Reshaping a minibinder against a plant flavin oxidoreductase

The starting design is an 88-residue minibinder that lays its first helix across a plant NADH:flavin oxidoreductase/NADH oxidase N-terminal domain-containing protein.

Target: MHAHLHCAGTVTQPQAELYYTQRTSEGGLLITEATCTQVEGHGYPNVPGIYTPEQIEAWKPVTQAVHERGGIFFCQLWHVGRASHSEYQPGGAPPQSSSAIAISEGQVFTPQGKAESYPVPRSLEVSEIPGIVKKYATAARNSLEAGFHGVEIHAANGYLIDQFLKSSVNKRTDQYGGSITNRCRFALEVVAAVADAVGPELTGIRLSPFSSFLEATDPESLDLNLQLVDKLSEMGIVYVHAVEARIAGASDLEGPVFGTLEPLRKAFKGTFMAAGGYKRDNGIKAIEDGHADLIAYGRDFISNPDLPLRFALDAPLTQYNRDTFYTPDQVVGYTDYPSLQDGVAPKELQNALS

Starting design: MRRRRARIDLYVEDGRLFVLPVDADTGEPLLGDPFIVALLDPRREPGITERAARFYGRVAAAQLRRRRPDITEVTIEYLRDRRRRRRR

Predicted starting complex, target first:
């Protein structure tokens, strides 16, 4: 989930406890909003981190409250890479990336909310990469200290790891660029270090093989992701969380384009989670047909805090308001959506609960 | 410290996944450990794939090892026969 929930600066706030507990079901898997592994990993205002003692302590009441309700809670570890601005960087440095290639379209918002073009990032030196890998591993250990059950490595949507995977961004000529093997190297080093730190059984990864978000594209993406997933299977990580392909203009469908993840599903030996445009019935069918083991929901989970219960009852969903997805308001569009038991649900839904 | 072996039994009953830590030698439940119950779609039997159930089993096993240093081995068993359960 890519939202700036209840955070002041880089420290999660007490309102996050209500947000996550509203969405906790017994045995339900919750994954946090993207949470930064280091100060250089920020590119949006008011995004939490998990790299300082203050941040770790602030998460503990949230994780405790989720645990008390029987939820399973994973921390999503994140570094935005080039999707940043010098005002987020120590000393005003350029953002970090695989290569010095800026995002050409769209804007980044500075910490003060000013919209600016994306800067040209700095290509990370080979000698710097072990330090970044270590910071992912430390953030993973910090997540367990903060009370999370496990971690999910954000390797998707044009952010740092995806900037190494996708050939439109990675133009390196060293051991981290060029071939599929080399472009996978950073991701696999991060996964290995995190799995060593917290155990592979508590390590998941999010991938977006066929996304063009933030101009991260790769004509070899299927072959690259097959090699990546084979290695992830050998490492024994607990899940792959893959974003479905969406073909704009080709089908006019808002739902997932079935079949594009099938080779990856077949190659991965662990739990396979699919996301992207799922509704209740096609999510159930995807599981029944063996397309995925778990289905992840984002937008509908924002507007329906009791989404698992609503699915169990085949109950109507509350429509989400896109205008509030990223508002700085600590309540509107976050904690003010009703549950079925709040008494504001439609009459038909309340009758189903009785 | 007496070394123990544990097993995580995974089974579906009445539309819920049960994740039950037991002593591997005696079959007795390990009292005091979390008992995880997942809510499944009651219209679908079993309502969950084996790999999804094993995700929960792996998390439970890791939590058990962290809480019980006397436990040196944890196995995970998925009980496919939904009409059969262990008796207490």
């Amino acid at each position: 989930m890519h939202a700036h929930l209840h955070c002041a600066g880089t420290v999660t706030q007490p309102q996050a406890e209500l947000y996550y507990t509203q969405r906790t079901s017994e045995g339900g898997l919750l994954i946090t909003e993207a949470t930064c592994t280091q100060v250089e990993g920020h590119g949006y205002p008011n995004v939490p981190g998990i790299y300082t003692p203050e941040q770790i302590e602030a998460w503990k009441p949230v994780t405790q409250a989720v645990h008390e309700r029987g939820g399973i809670f994973f921390c999503q570890l994140w570094h935005v890479g080039r999707a940043s601005h010098s005002e987020y960087q120590p000393g005003g440095a350029p953002p970090q990336s695989s290569s010095a290639i800026a995002i050409s379209e769209g804007q980044v918002f500075t910490p003060q909310g000013k919209a600016e073009s994306y800067p040209v990032p700095r290509s990370l030196e080979v000698s710097e990469i072990p330090g970044i890998v270590k910071k992912y591993a430390t953030a993973a250990r910090n997540s367990l200290e903060a009370g999370f059950h496990g971690v999910e490595i954000h390797a998707a949507n044009g952010y740092l790891i995806d900037q190494f995977l996708k050939s439109s961004v990675n133009k390196r000529t060293d051991q981290y660029g060029g071939s599929i093997t080399n472009r996978c190297r950073f991701a696999l080093e991060v996964v290995a270090a995190v799995a060593d730190a917290v155990g592979p059984e508590l390590t998941g990864i999010r991938l977006s093989p066929f996304s063009s978000f933030l101009e991260a594209t790769d004509p070899e993406s299927l072959d690259l992701n097959l090699q990546l997933v084979d290695k992830l299977s050998e490492m024994g990580i607990v899940y792959v969380h893959a974003v479905e392909a969406r073909i704009a203009g080709a089908s006019d469908l808002e739902g997932p384009v079935f079949g594009t993840l099938e080779p990856l599903r077949k190659a991965f030996k662990g739990t396979f989670m699919a996301a992207g445009g799922y509704k209740r019935d096609n999510g159930i069918k995807a599981i029944e047909d063996g397309h995925a083991d778990l289905i992840a929901y984002g937008r509908d989970f924002i507007s329906n805090p009791d989404l698992p219960l609503r699915f169990a009852l085949d109950a109507p969903l509350t429509q989400y308001n896109r205008d509030t997805f990223y508002t700085p308001d600590q309540v509107v569009g976050y904690t003010d959506y009703p549950s079925l038991q709040d008494g504001v649900a439609p009459k038909e839904l309340q009758n189903a609960l009785s | 410290m007496r070394r123990r072996r544990a097993r995580i039994d995974l089974y579906v009953e009445d539309g819920r996944l049960f994740v039950l830590p037991v002593d591997a030698d005696t079959g007795e439940p390990l009292l005091g450990d979390p008992f995880i119950v997942a809510l499944l779609d009651p219209r679908r039997e079993p309502g969950i794939t084996e790999r999804a159930a094993r995700f929960y089993g792996r998390v439970a096993a890791a939590q058990l090892r962290r809480r019980r240093p006397d436990i040196t081995e944890v196995t995970i068993e998925y009980l496919r026969d939904r009409r059969r359960r262990r008796r207490r």

Midway along that helix, binder F55 sits in a largely hydrophobic patch of target strand residues. Binder R51 and R58 flank it, hydrogen bonding to target loop backbone, while a preceding binder loop reaches target I284, E288 and D293.

All structures and binding effects here come from prediction, not from experiments. Each trial modifies the working design, the best so far, and is compared with it.

1. What does T49M+R58W do? Binder loop residue T49 hydrogen bonds to target D293, while helix residue R58 lies against target E201 and V238 and bonds to the G236 backbone. The variant scores far below the starting design and cannot be placed reliably on the target. Losing polar anchors at both sites may be responsible.

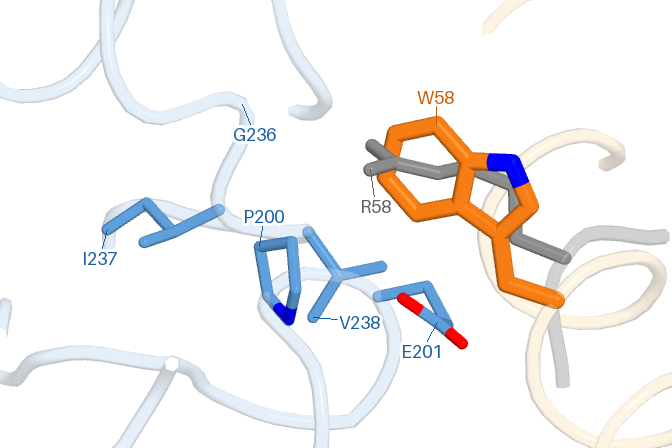
R58W near target E201, G236 and V238, with the old side chain gray, the new one orange and target residues blue. These views use one predicted model apiece and draw its polar contacts as dashes; the discussion ignores those that don't recur across predictions.

2. How does F55Y+R58Y fare? Binder F55 touches target L29, F74, V238, Y239 and T271, and R58 holds the neighboring loop. Predicted affinity is much lower, with no dependable binding position. Tyrosine might bury a hydroxyl at 55 or fail to replace arginine's hydrogen bonding at 58.

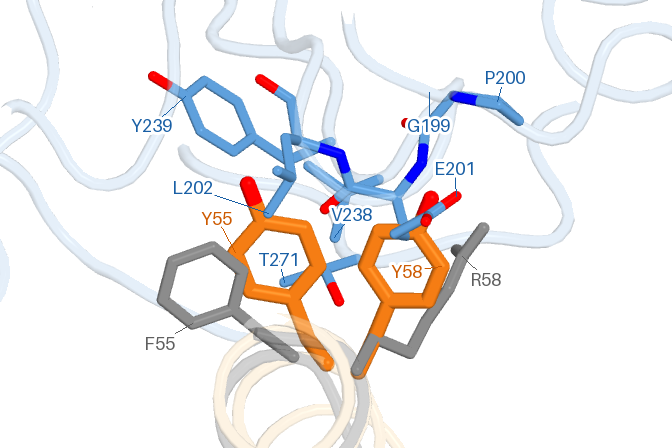
F55Y+R58Y laid onto the earlier pose, near target E201, V238, Y239 and T271.

3. What about I36L+R44H+R51W+R58T? Binder strand residue I36 grazes target G27, loop residue R44 forms a salt bridge with target E288, and R51 bonds to the target backbone at F268 and G270. R58 again holds target G236. The set is predicted to be strongly deleterious, and no convincing complex emerges. Removing three interface arginines probably costs too many polar contacts.

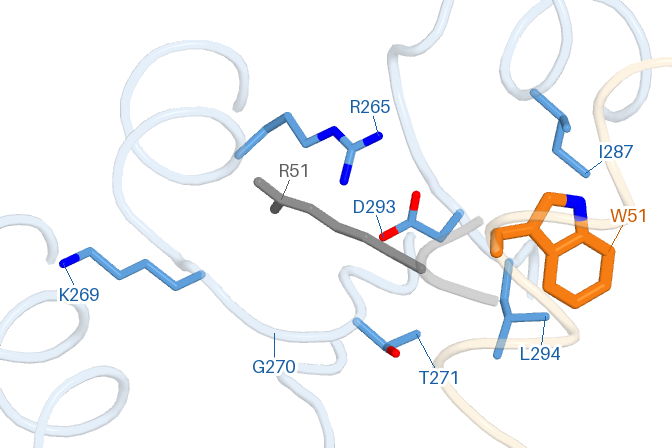
R51W among target R265, K269, G270, T271 and D293.

4. What happens with I36S+Q63L? Binder I36 only skims target G27, and Q63, late in the helix, rests against target H149. This pair scores above the starting design and becomes the working design. S36 makes a backbone hydrogen bond to target E26, and L63 keeps the H149 contact. Binder R16 also gains a salt bridge to E26, and binder L40 reaches target I284 and I287. A smaller side chain may let the strand settle closer, though either substitution could drive the gain.

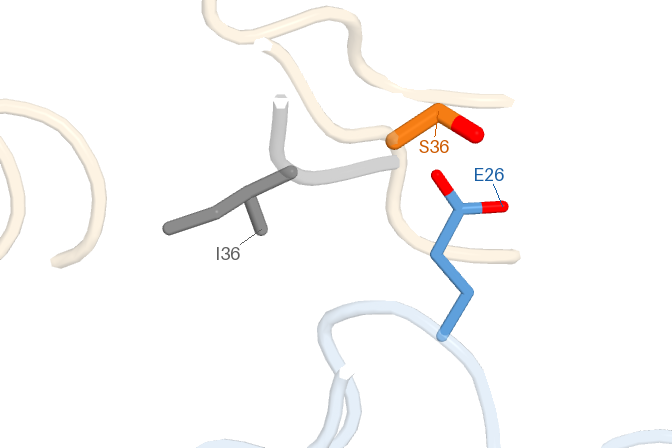
I36S beside target E26, with the old binder laid onto the new pose.

5. Where does D41W+A52S lead? Binder loop residue D41 pairs with target R280 and touches I284, while helix residue A52 meets target D293 and L294. The result scores far below the working design. S52 keeps alanine's partners, but W41 lies against target Y297 and F311, the binder shifts, and its S36 loses the bond to target E26. The new aromatic contacts apparently do not repay these losses.

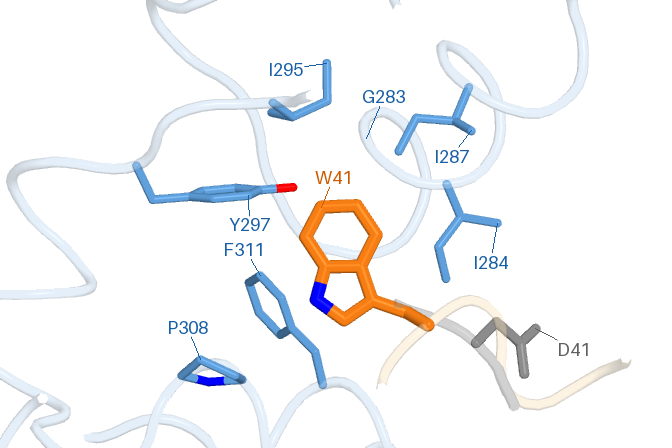
D41W near target I284, Y297 and F311.

6. What comes of P46S+Y56W? Binder loop residue P46 has no consistent partner, and helix residue Y56 touches target I72. Predicted affinity is higher, so both substitutions carry forward. S46 brushes target I287 and E288, while W56 bonds to the target's G27 backbone and rests against L294. Tryptophan's broad ring and hydrogen bond donor plausibly suit this mixed surface, although the loop change may contribute.

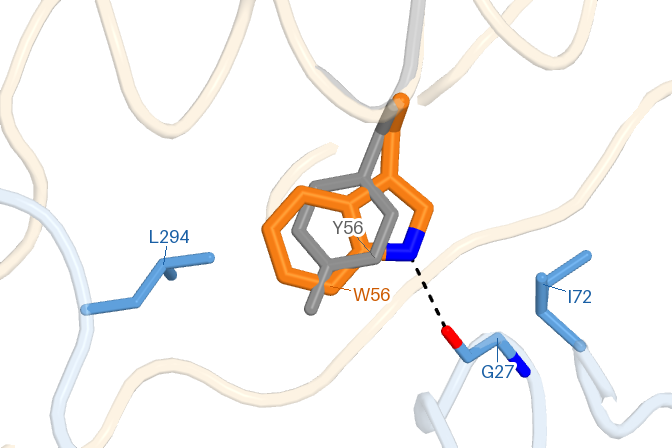
Y56W with target G27, I72 and L294.

7. How does the design respond to F35A+S36W+V37R+V59I? Binder strand residues 35 to 37 run along target E26 and G27, and helix residue V59 touches target L202. The combination is predicted to be highly deleterious. A35 keeps little contact, W36 meets target G27 and I72, and I59 meets target F74. R37 forms a salt bridge to target E26, but binder R16 loses its own, and binder L40 leaves target I284. The remodeled strand may disturb the adjoining loop.

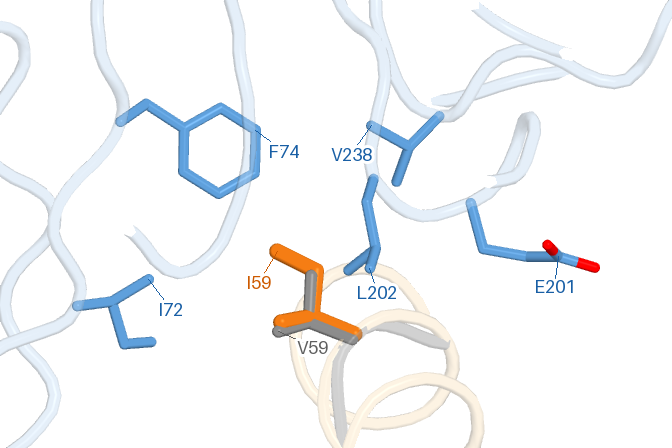
V59I among target I72, F74, L202 and V238.

8. What is the effect of S36K+V37L+R51E+R58H? Binder S36 and V37 contact target E26 and G27 respectively, while R51 and R58 bond to target loop backbone. Predicted affinity ends up far lower. L37 retains its contact, but K36 loses the backbone bond. E51 and H58 remain against the target without the arginines' side-chain hydrogen bonds, a likely source of the drop.

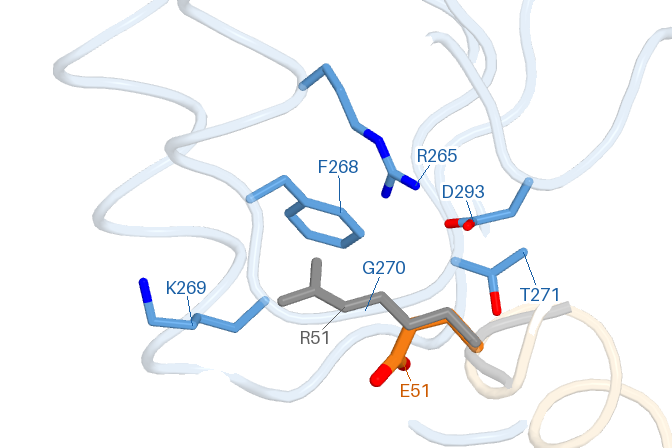
R51E near target R265, F268, G270 and D293.

9. What follows from R51H+F55L+L63M+R65M? All lie in the binder helix: R51 bonds to target F268 and G270, F55 fills the hydrophobic patch, L63 touches target H149 and L202, and R65 has no regular partner. The variant scores below the working design. H51 loses target F268, L55 loses L29 and F74, M63 loses L202, and M65 adds no contact. Shorter side chains at 51 and 55 probably cover the site less fully.

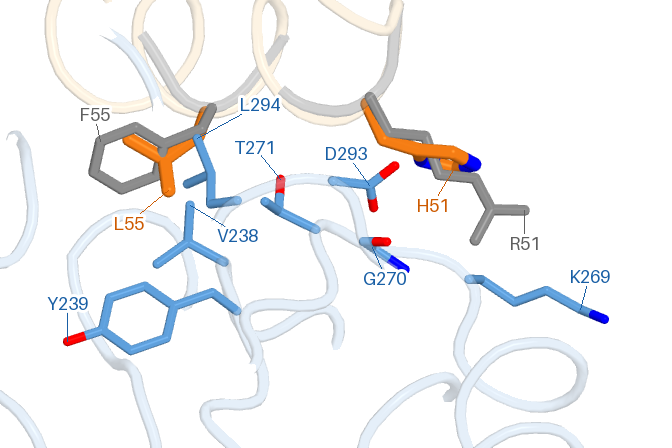
R51H+F55L against target V238, Y239, G270, T271 and D293.

10. How does S36K+R44E+R51E+F55L compare? Binder S36 bonds to target E26, R44 pairs with target E288, R51 holds the target's F268 and G270 backbone, and F55 occupies the hydrophobic patch. This set scores far below the working design. K36 and E51 lose the bonds just named, and L55 again misses target L29 and F74. E44 loses steady contact, perhaps repelled by the acidic E288.

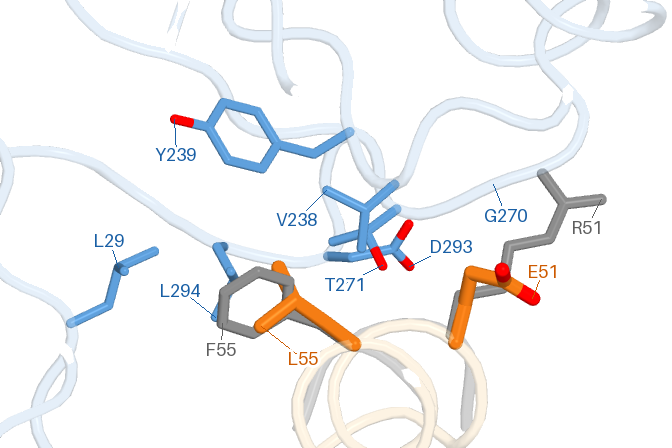
R51E+F55L near target L29, V238, Y239, G270 and D293.

11. What does R16L+L63Q bring? Binder strand residue R16 forms a salt bridge with target E26, and L63 spans target H149 and L202. The pair is predicted to be deleterious. L16 has no lasting contact, and the restored Q63 touches only H149. The lost charge pair, weaker hydrophobic contact or both could explain this.

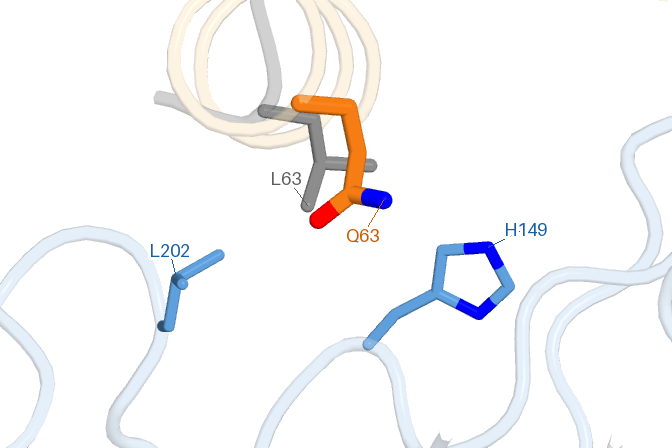
L63Q beside target H149 and L202.

12. And T49K+V59L? Binder T49 hydrogen bonds to target D293, and V59 sits against target L202. Predicted affinity is much lower. K49 only grazes target I287 and E288, while L59 meets target I72 and F74 instead of L202. Binder R51 gains a salt bridge to target D293, which seemingly cannot offset the lost threonine bond and altered packing.

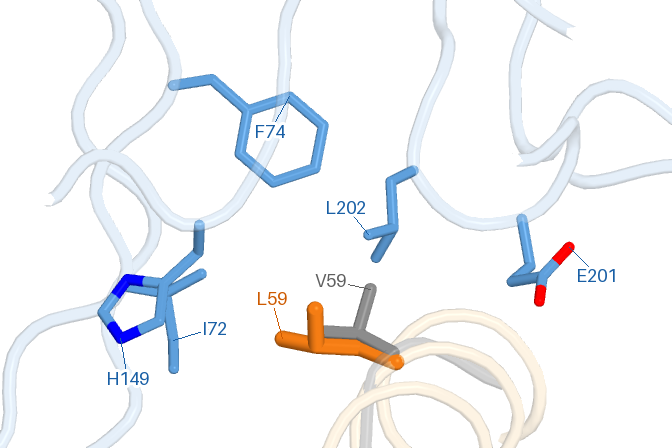
V59L among target I72, F74, H149 and L202.

13. How does S36Q+R51E turn out? Binder S36 bonds through its backbone to target E26, and R51 bonds to target F268 and G270 despite the like charge of nearby target R265. The variant scores below the working design. Q36 touches E26 without the bond, and E51 bonds to target T271 but loses F268 and G270. Those backbone bonds may matter more than relieving charge repulsion.

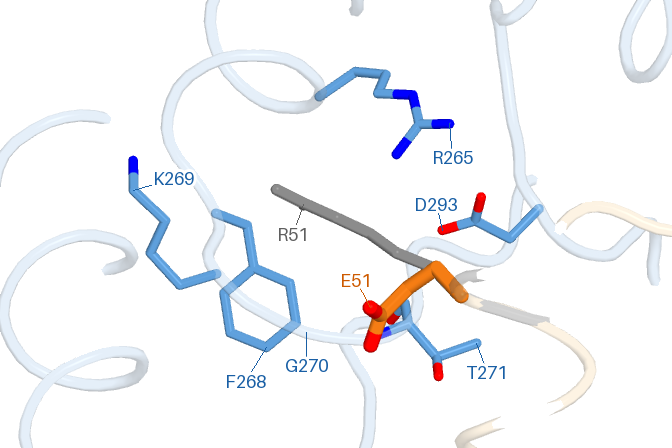
R51E with target R265, F268, G270 and T271.

14. What results from F18H+L40P+G47S+A52G? Binder strand residue F18 has no steady partner, loop residue L40 touches target G283, I284, I287 and F311, G47 skims target I287, and A52 meets target D293 and L294. The set is predicted to be beneficial and becomes the working design. H18 makes no contact, P40 keeps only I284, and S47 and G52 touch the target lightly. However, binder D41 regains its salt bridge to target R280, and binder S46 hydrogen bonds to target E288. A reshaped loop may favor these polar pairings, but no single substitution can take the credit.

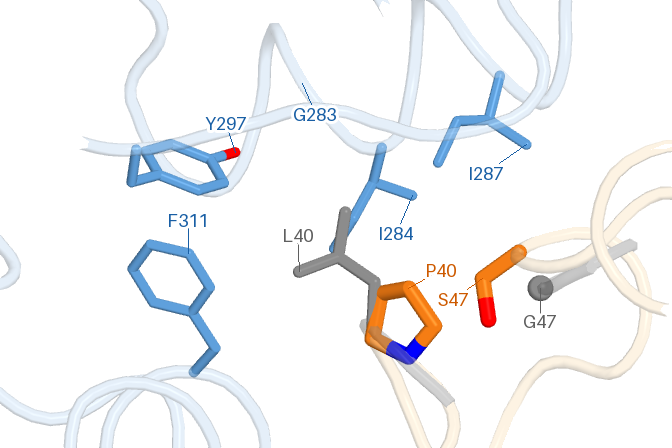
L40P+G47S near target G283, I284, I287 and F311.

That design is the best overall and scores far above the start, with a confidently predicted interface. It carries F18H+I36S+L40P+P46S+G47S+A52G+Y56W+Q63L.

Final design: MRRRRARIDLYVEDGRLHVLPVDADTGEPLLGDPFSVALPDPRRESSITERGARFWGRVAAALLRRRRPDITEVTIEYLRDRRRRRRR

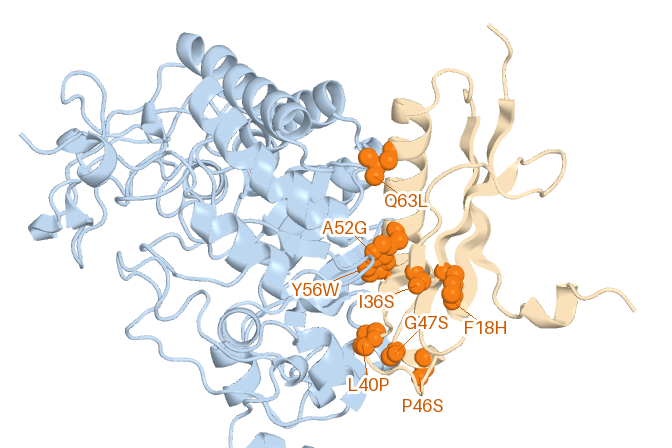
The final complex, with the target pale blue, the binder pale orange and side chains that differ from the start shown as orange spheres.

So what does this target want? Substitutions always came in groups, so the preferences are inferred. The predictions favor a binder helix with phenylalanine at 55 in the hydrophobic patch, flanked by arginines at 51 and 58 that bond to target backbone. They also favor tryptophan at 56, compact valine at 59, and leucine at 63 against target H149.

Around the helix, the favored binder residues are mostly polar: R16 and a small S36 at target E26, D41 at target R280, R44 and S46 at target E288, and T49 at target D293. The predictions argue against combinations that replace the flanking arginines or T49, shrink F55 or add a hydroxyl to it, enlarge 36 or 59, or trade salt bridges for hydrophobic bulk.